Biochemist: The target is La-related protein 1, isoform 2, possibly just one domain of it: MGSSHHHHHHSQELLKDYIKRQIEYYFSVDNLERDFFLRRKMDADGFLPITLIASFHRVQALTTDISLIFAALKDSKVVEIVDEKVRRREEPEKWPLPP

The starting binder is a nanobody: EVQLVESGGGLVQAGGSLRLSCAASGSTFGINIMGWYRQAPGKQRVVVASILSDGITVYSNSVKGRFTISRDNAKNTVYLQMNSLKPEDTAVYYCWLLLVDFRDYWGQGTQVTVSS

Computed backbone of the complex, before any changes:
């Protein structure tokens, strides 16, 4: 029987869920209303580099693998990835701080 | 509701070893992430290593190859074996637990001092 699923697949899906929820939290309305550090780092279109997000210690505690972060966010309803940058899907241009 | 109790800190010579332990009591719900952060004087608290309940580990670059994180799920206990210690490893080490419902908990910290 070579078709059984590994516990690594189960664990990787759980780990991706932790990663997704952590990053979705950063882009939640509740967080963005208070997180001026993040908003100051955003470009005018509301994007943050995925490498900046990966440098946060809470994300580093989950993974150091950028490709796993991409995989975790692929189906997110809260954020979107464009050109290795991440932004909130809904009203993304509302959150950057003025220059 | 959850309590984390660290042990194993202390004073050690550079090049030496210490083993930290942290036991979680209360409702941990089986699937979780445990780990260690550290905070040197005047610096922010930073991740050292973490381990998922199935054994997947993550290490910061500064400790990779020198520190080993492990866990005993039956005891809800995480361990940090710290080898080849350097003065730069001097910090308060905090146990950390992240539950599946995203609540997290911190221990009170244990001092590790590495003398040259």
């Amino acid at each position: 029987m070579g078709s059984s699923h590994h516990h690594h697949h189960h664990s990787q899906e759980l780990l991706k869920d932790y990663i997704k929820r952590q990053i979705e939290y950063y882009f939640s309305v509740d967080n963005l209303e208070r997180d001026f550090f993040l908003r100051r780092k955003m470009d005018a279109d509301g994007f943050l580099p995925i490498t900046l997000i990966a440098s946060f210690h809470r994300v580093q505690a989950l993974t150091t693998d950028i490709s796993l972060i991409f995989a975790a966010l692929k189906d997110s309803k809260v954020v979107e990835i464009v050109d290795e940058k991440v932004r909130r899907r809904e009203e993304p241009e509302k959150w950057p701080l003025p220059p | 509701e959850v309590q984390l109790v660290e042990s194993g800190g202390g004073l050690v010579q550079a090049g030496g070893s210490l083993r930290l332990s942290c036991a979680a009591s209360g409702s941990t719900f089986g699937i979780n992430i445990m780990g260690w952060y550290r905070q040197a004087p005047g610096k922010q608290r930073v991740v050292v290593a973490s381990i998922l309940s199935d054994g997947i580990t993550v290490y910061s670059n500064s400790v990779k190859g020198r520190f080993t994180i492990s866990r005993d799920n039956a005891k809800n206990t995480v361990y940090l074996q710290m080898n080849s210690l350097k003065p730069e490893d001097t910090a308060v080490y905090y146990c950390w637990l992240l539950l599946v419902d995203f609540r997290d908990y911190w221990g009170q910290g244990t001092q590790v001092t590495v003398s040259s």

Where do they meet?

Structural biologist: On a helical surface comprising target S11, L14, L15, Y18, R21, Q22, Y25, H57, R58, Q60, A61 and L62. All structures and outcomes here are computational predictions, with no assay behind them. Numbering runs sequentially along each chain, without an antibody scheme.

Initially, binder I33 and L98 rest against target Y18, and F102 against target R21 and Q22. Binder S50 hydrogen-bonds to the backbone of target A61, and D104 forms a salt bridge with target R58. Each variant is compared with the working design, the best yet, and its replacements are dropped unless it takes over.

Biochemist: What happens when the binder gets L to I at position 99, F to L at position 102 and D to N at position 104?

Structural biologist: Predicted affinity decreases sharply, and no reliable binding arrangement emerges. Binder L99 only grazes target Y18, so the likelier losses are the ring against target R21 and Q22 and the charge that pairs with target R58.

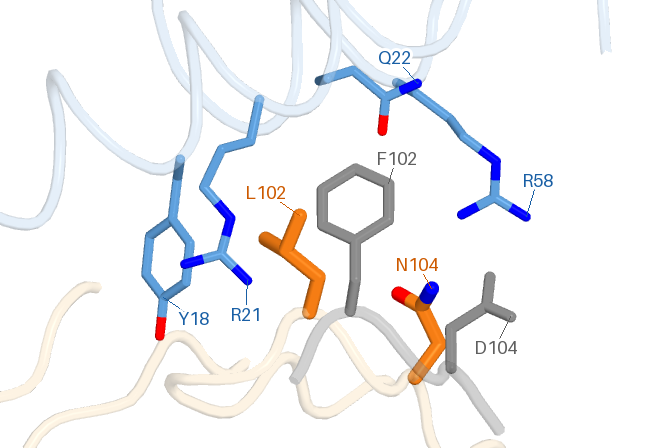
Binder F to L at position 102 and D to N at position 104 near target Y18, R21, Q22 and R58, with old side chains gray, new ones orange and target residues blue. These views use one predicted model apiece and draw its polar contacts as dashes; only those that persist from model to model count as bonds in the text.

Biochemist: And D to T at position 54, L to Y at position 99 and F to Y at position 102?

Structural biologist: That scores far above the start and becomes the working design. The nanobody settles differently. Binder position 54 trades target S11 for Y18, touching it and making a backbone hydrogen bond. Binder Y102 lies against target Q22 and Y25, with a backbone hydrogen bond to R58, while binder Y99 finds no lasting partner. Binder I33 and L52 also reach target L62, though I31 loses target L14. No single replacement can be credited.

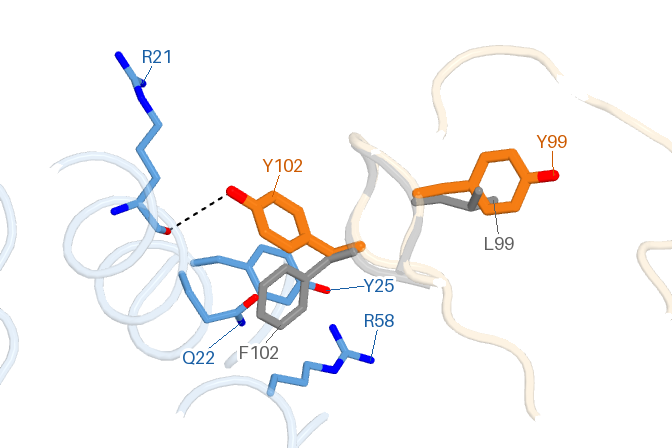
F to Y at position 102 and L to Y at position 99 with target R21, Q22, Y25 and R58, the old binder overlaid on the new pose.

Biochemist: What about T to Y at position 54, V to I at position 58 and W to N at position 96?

Structural biologist: It ranks much worse, with no dependable placement. Binder W96 spans target H57, R58 and A61, which little asparagine probably cannot do. Tyrosine may also crowd target Y18, whereas binder V58 has only marginal contacts to lose.

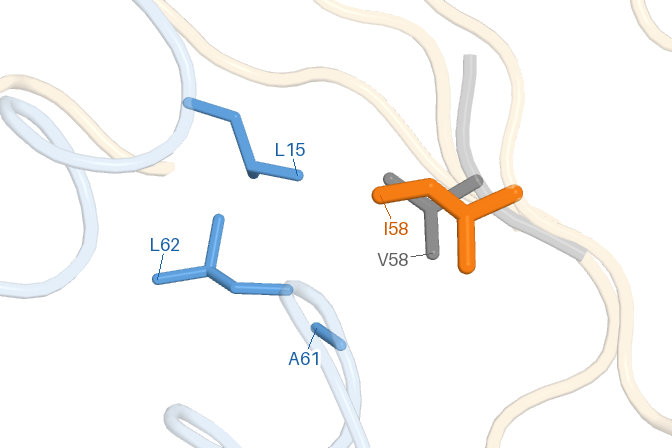
Binder V to I at position 58 with target L15, A61 and L62.

Biochemist: Suppose we take S to D at position 50, L to V at position 52 and Y to M at position 102.

Structural biologist: The set is predicted to be very harmful, and the docking becomes uncertain. Binder S50 bonds to the backbone of target A61, where a charge may be hard to bury. Valine shortens the reach toward target Y18 and L62, and methionine removes the ring beside target Y25.

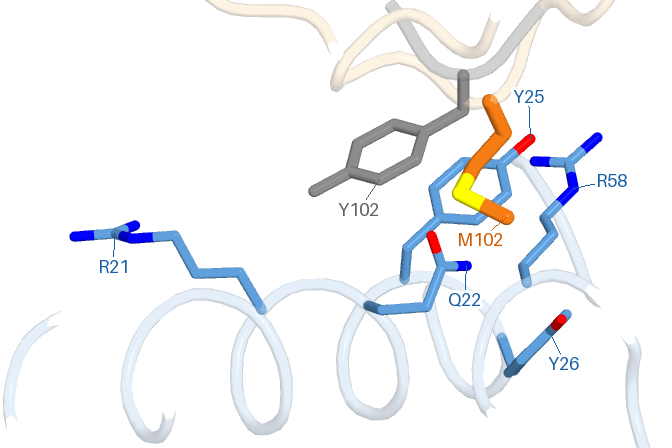
Y to M at position 102, overlaid on the earlier pose, with target R21, Q22, Y25, Y26 and R58.

Biochemist: How about L to G at position 52, S to R at position 53 and D to N at position 104?

Structural biologist: It scores far below the working design, without a credible complex. Glycine strips away the side chain touching target Y18 and L62, arginine displaces a small hydrogen-bonding partner of target Y18, and asparagine cannot form the salt bridge to target R58. Any could matter.

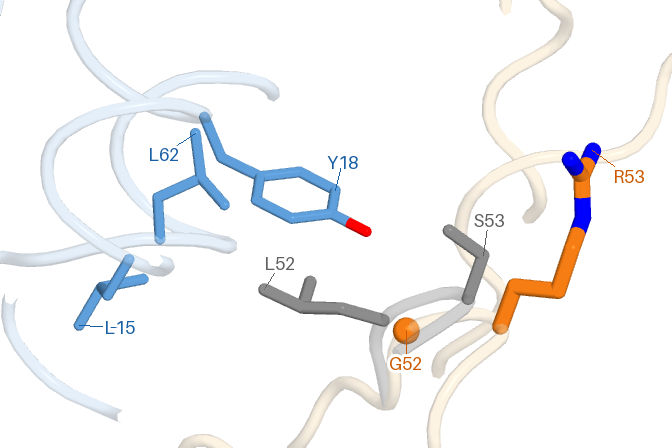
L to G at position 52 and S to R at position 53, overlaid on the earlier pose, with target L15, Y18 and L62.

Biochemist: Then N to I at position 32, Y to L at position 99 and Y to F at position 102?

Structural biologist: Predicted affinity falls steeply. Yet binder I32 still touches target Y18, position 99 still lacks a stable partner, and F102 keeps the tyrosine's contacts while adding target R21. Binder T54 and W96 lose hydrogen bonds to target Y18 and H57, but the contacts hardly explain so large a drop.

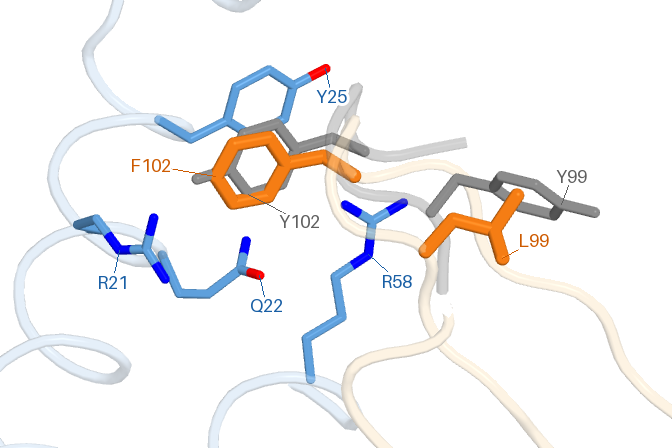
Y to F at position 102 and Y to L at position 99 with target R21, Q22, Y25 and R58.

Biochemist: What of L to M at position 52, T to K at position 54 and Y to V at position 102?

Structural biologist: This ranks far worse. Binder M52 keeps target Y18 and L62 and adds L15, but K54 leaves target Y18 for L14. Binder V102 has no persistent contact, suggesting that valine is too short to cover target Q22 and Y25.

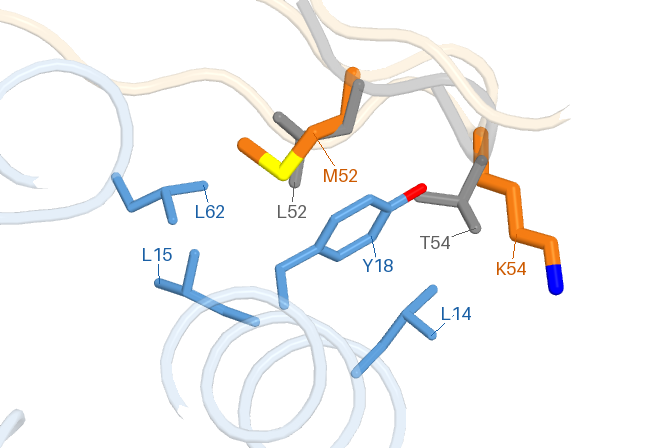
L to M at position 52 and T to K at position 54 with target L14, L15, Y18 and L62.

Biochemist: And S to G at position 50, I to S at position 56 and Y to R at position 102?

Structural biologist: Together they are predicted to be strongly harmful, leaving the orientation unresolved. Glycine lacks the hydroxyl available to target A61, and serine offers less surface to target S11 and L14 than isoleucine. Arginine brings positive charge near target R21 and R58, which may repel it.

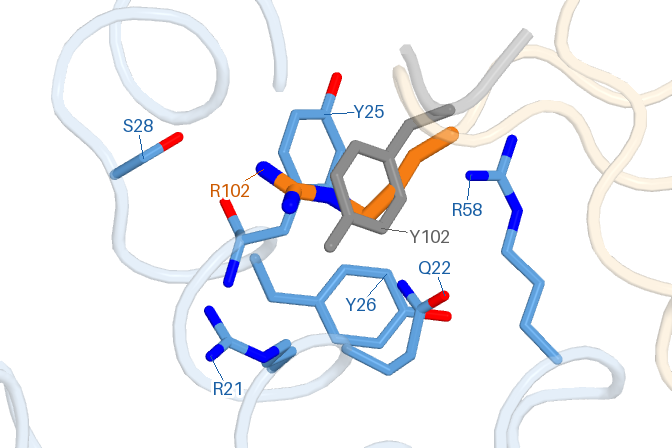
Y to R at position 102, overlaid on the earlier pose, with target R21, Q22, Y25, Y26, S28 and R58.

Biochemist: What comes of N to S at position 32, Y to F at position 102 and D to E at position 104?

Structural biologist: Predicted affinity increases, making this the working design. Binder S32 eases away from target Y18, and F102 adds target R21. Binder E104 retains the hydrogen bond to target H57 and the salt bridge to R58, perhaps more comfortably with its extra length. Binder V47, T54 and V58 gain contact with target A61, L14 and L62, respectively.

Biochemist: Didn't that phenylalanine appear in a losing variant?

Structural biologist: Yes, and binder T54 and W96 lose the same hydrogen bonds in both. The difference presumably lies with the accompanying residues at positions 32, 99 and 104.

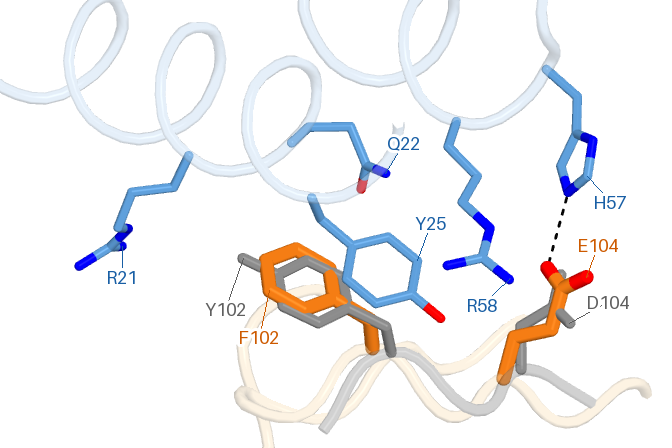
Y to F at position 102 and D to E at position 104 with target R21, Q22, Y25, H57 and R58.

Biochemist: From there, what about S to Y at position 50, L to M at position 52 and F to W at position 102?

Structural biologist: The variant scores far lower and has no trustworthy fit. Methionine has previously kept the leucine's contacts, so suspicion falls more on the enlarged side chains, especially tyrosine where serine sits close against target A61.

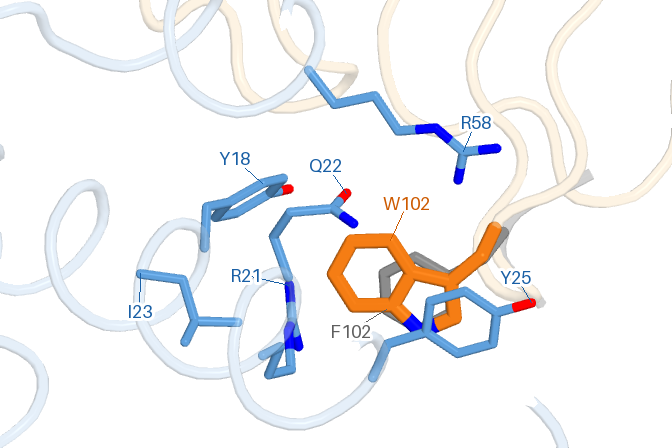
F to W at position 102, overlaid on the earlier pose, with target Y18, R21, Q22, I23, Y25 and R58.

Biochemist: And S to D at position 50, L to R at position 52 and W to Y at position 96?

Structural biologist: It ranks much worse, and where it sits is unclear. Two charges arrive near the nonpolar target A61 and L62, probably an expensive burial. Tyrosine may also cover target H57, R58 and A61 less fully than tryptophan.

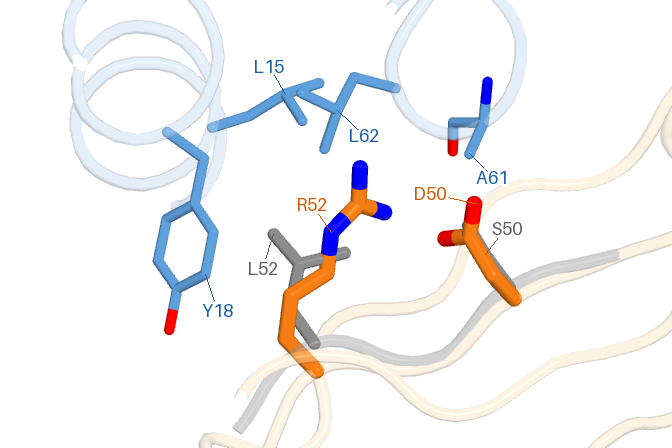
L to R at position 52 and S to D at position 50, overlaid on the earlier pose, with target L15, Y18, A61 and L62.

Biochemist: How do S to I at position 53, T to D at position 54 and E to D at position 104 fare?

Structural biologist: Predicted affinity decreases greatly. Binder I53 cannot replace serine's hydrogen bond to target Y18, and D54 loses target L14. Binder D104 keeps its polar links but lies less snugly against target R58. Binder I33 also leaves target Y18, so several modest losses may add up.

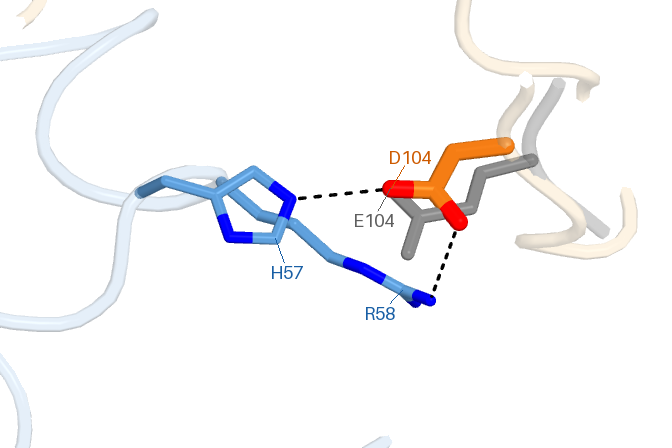
E to D at position 104 with target H57 and R58.

Biochemist: What about I to M at position 33, S to L at position 53 and F to L at position 102?

Structural biologist: That is predicted to be very harmful. Binder M33 preserves contact with target Y18 and L62, but L53 forfeits the hydrogen bond to Y18. Binder L102 holds target Y25 while losing R21 and Q22, suggesting that a flat ring covers this patch better.

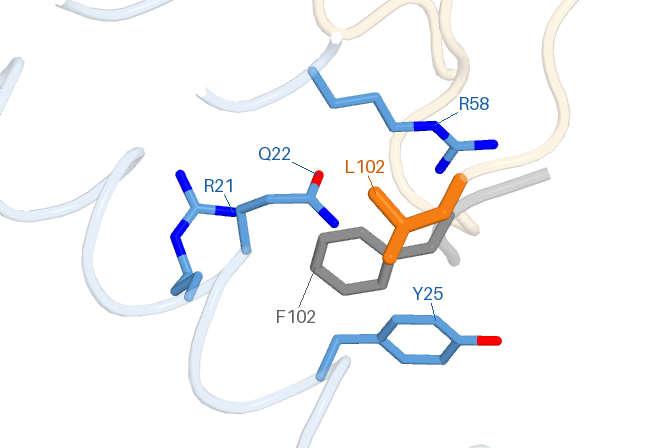
F to L at position 102 with target R21, Q22, Y25 and R58.

Biochemist: Consider S to T at position 32, L to V at position 98 and F to W at position 102.

Structural biologist: It scores far below the working design, although little visibly changes. Binder T32 skims target Y18 as serine does, and W102 keeps phenylalanine's partners. Shortening binder L98 loosens its contact with target R58, which may contribute, but the size of the loss is unexplained.

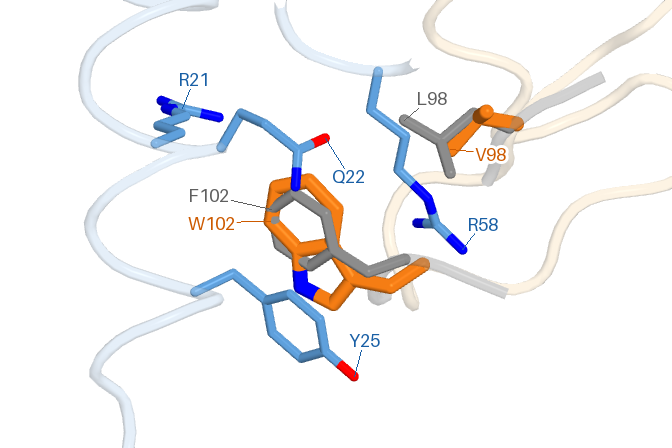
F to W at position 102 and L to V at position 98 with target R21, Q22, Y25 and R58.

Biochemist: And L to R at position 52, S to K at position 53 and L to I at position 98?

Structural biologist: This ranks far worse, with no convincing bound structure. Long, positive side chains probably suit target Y18 and L62 poorly compared with leucine and serine. Any effect of isoleucine beside target R58 cannot be separated out.

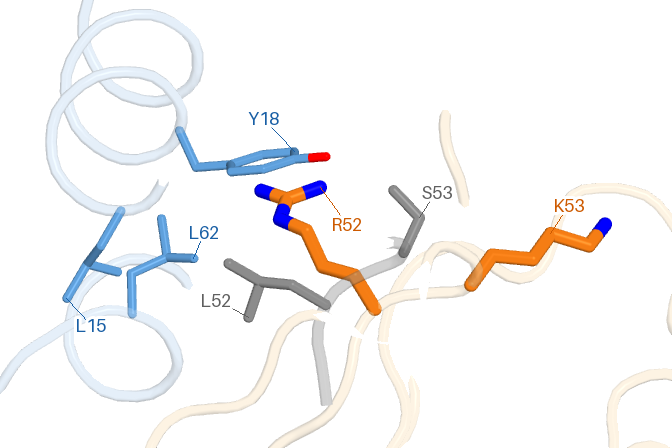
L to R at position 52 and S to K at position 53 with target L15, Y18 and L62.

Biochemist: What follows from T to Y at position 54, F to W at position 102 and E to Y at position 104?

Structural biologist: Predicted affinity drops heavily, and the placement is unreliable. All three add bulk, which may crowd the interface, and tyrosine removes the negative charge facing target R58.

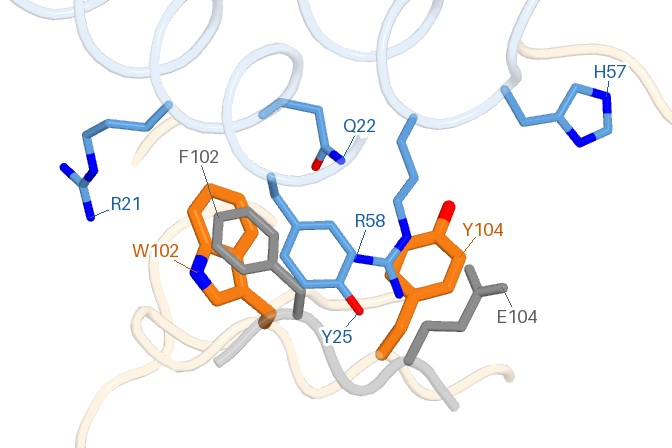
F to W at position 102 and E to Y at position 104 with target R21, Q22, Y25, H57 and R58.

Biochemist: How about L to V at position 52, L to G at position 98 and F to L at position 102?

Structural biologist: The trio is predicted to be highly harmful. Binder V52 loses target L62, G98 scarcely meets target R58, and L102 moves to target Y25 and Y26, giving up R21, Q22 and R58. Binder S53 also loses its bond to target Y18. New contacts elsewhere apparently cannot compensate for the smaller side chains.

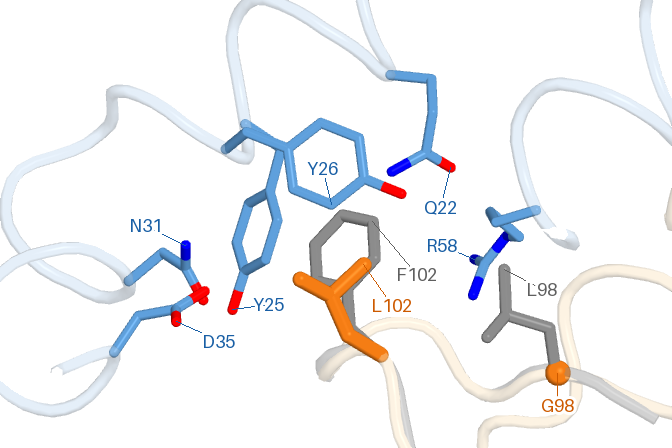
F to L at position 102 and L to G at position 98 with target Q22, Y25, Y26, N31, D35 and R58, the old binder overlaid on the new pose.

Biochemist: And S to D at position 32, F to G at position 102 and E to D at position 104?

Structural biologist: It scores much lower. Binder D32 gains a hydrogen bond to target Y18, but G102 keeps only its backbone bond to target R58, and D104 only its salt bridge. Uncovering target R21, Q22 and Y25 plausibly costs more than the new bond returns.

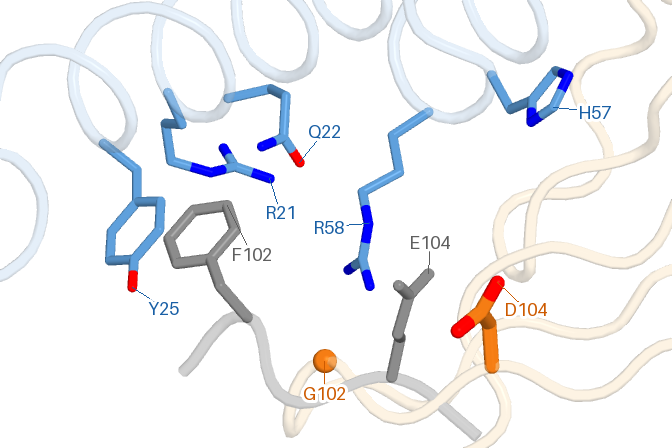
F to G at position 102 and E to D at position 104 with target R21, Q22, Y25, H57 and R58.

Biochemist: What about S to W at position 50, I to T at position 56 and E to I at position 104?

Structural biologist: It ranks far worse, and no arrangement is well supported. Tryptophan probably cannot fit against target A61, threonine offers target L14 less nonpolar surface, and isoleucine abandons the polar links to target H57 and R58.

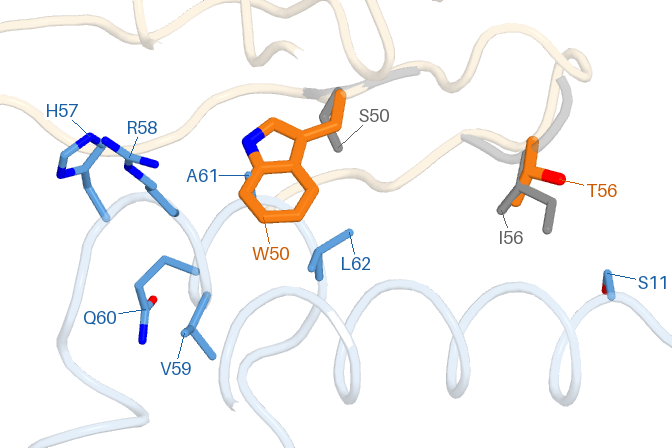
S to W at position 50 and I to T at position 56, overlaid on the earlier pose, with target S11, H57, R58, V59, Q60, A61 and L62.

Biochemist: Which design comes out best overall?

Structural biologist: The one carrying N to S at position 32, D to T at position 54, L to Y at position 99 and D to E at position 104, with phenylalanine restored at 102. It ranks far better than the start, and its interface is predicted with confidence: EVQLVESGGGLVQAGGSLRLSCAASGSTFGISIMGWYRQAPGKQRVVVASILSTGITVYSNSVKGRFTISRDNAKNTVYLQMNSLKPEDTAVYYCWLLYVDFREYWGQGTQVTVSS

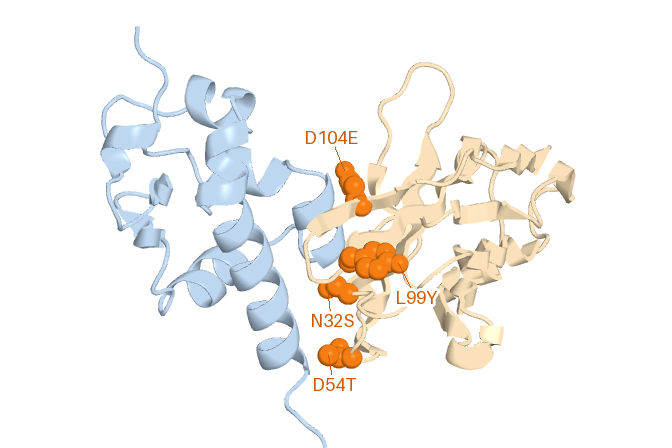
The whole final complex, with the target pale blue, the binder pale orange and side chains differing from the start as orange spheres.

Biochemist: So what does this target want from a binder?

Structural biologist: Replacements come in groups, so individual preferences are inferences. The predictions favor nonpolar binder I33 and L52 against target Y18 and L62, with I56 beside target L14. They favor small hydroxyl-bearing residues nearby: S50 for the backbone of target A61, S53 for target Y18, and T54 for target L14 and Y18.

Around target H57 and R58, they favor binder W96, L98 and an acid at position 104, glutamate in the best design. Target Q22 and Y25 appear to want phenylalanine or tyrosine at binder position 102.

They argue against bulk or charge at binder positions 50 and 53, shrinking 52, 56, 96 or 98, swapping the ring at 102 for tryptophan or a nonaromatic residue, and neutralizing 104.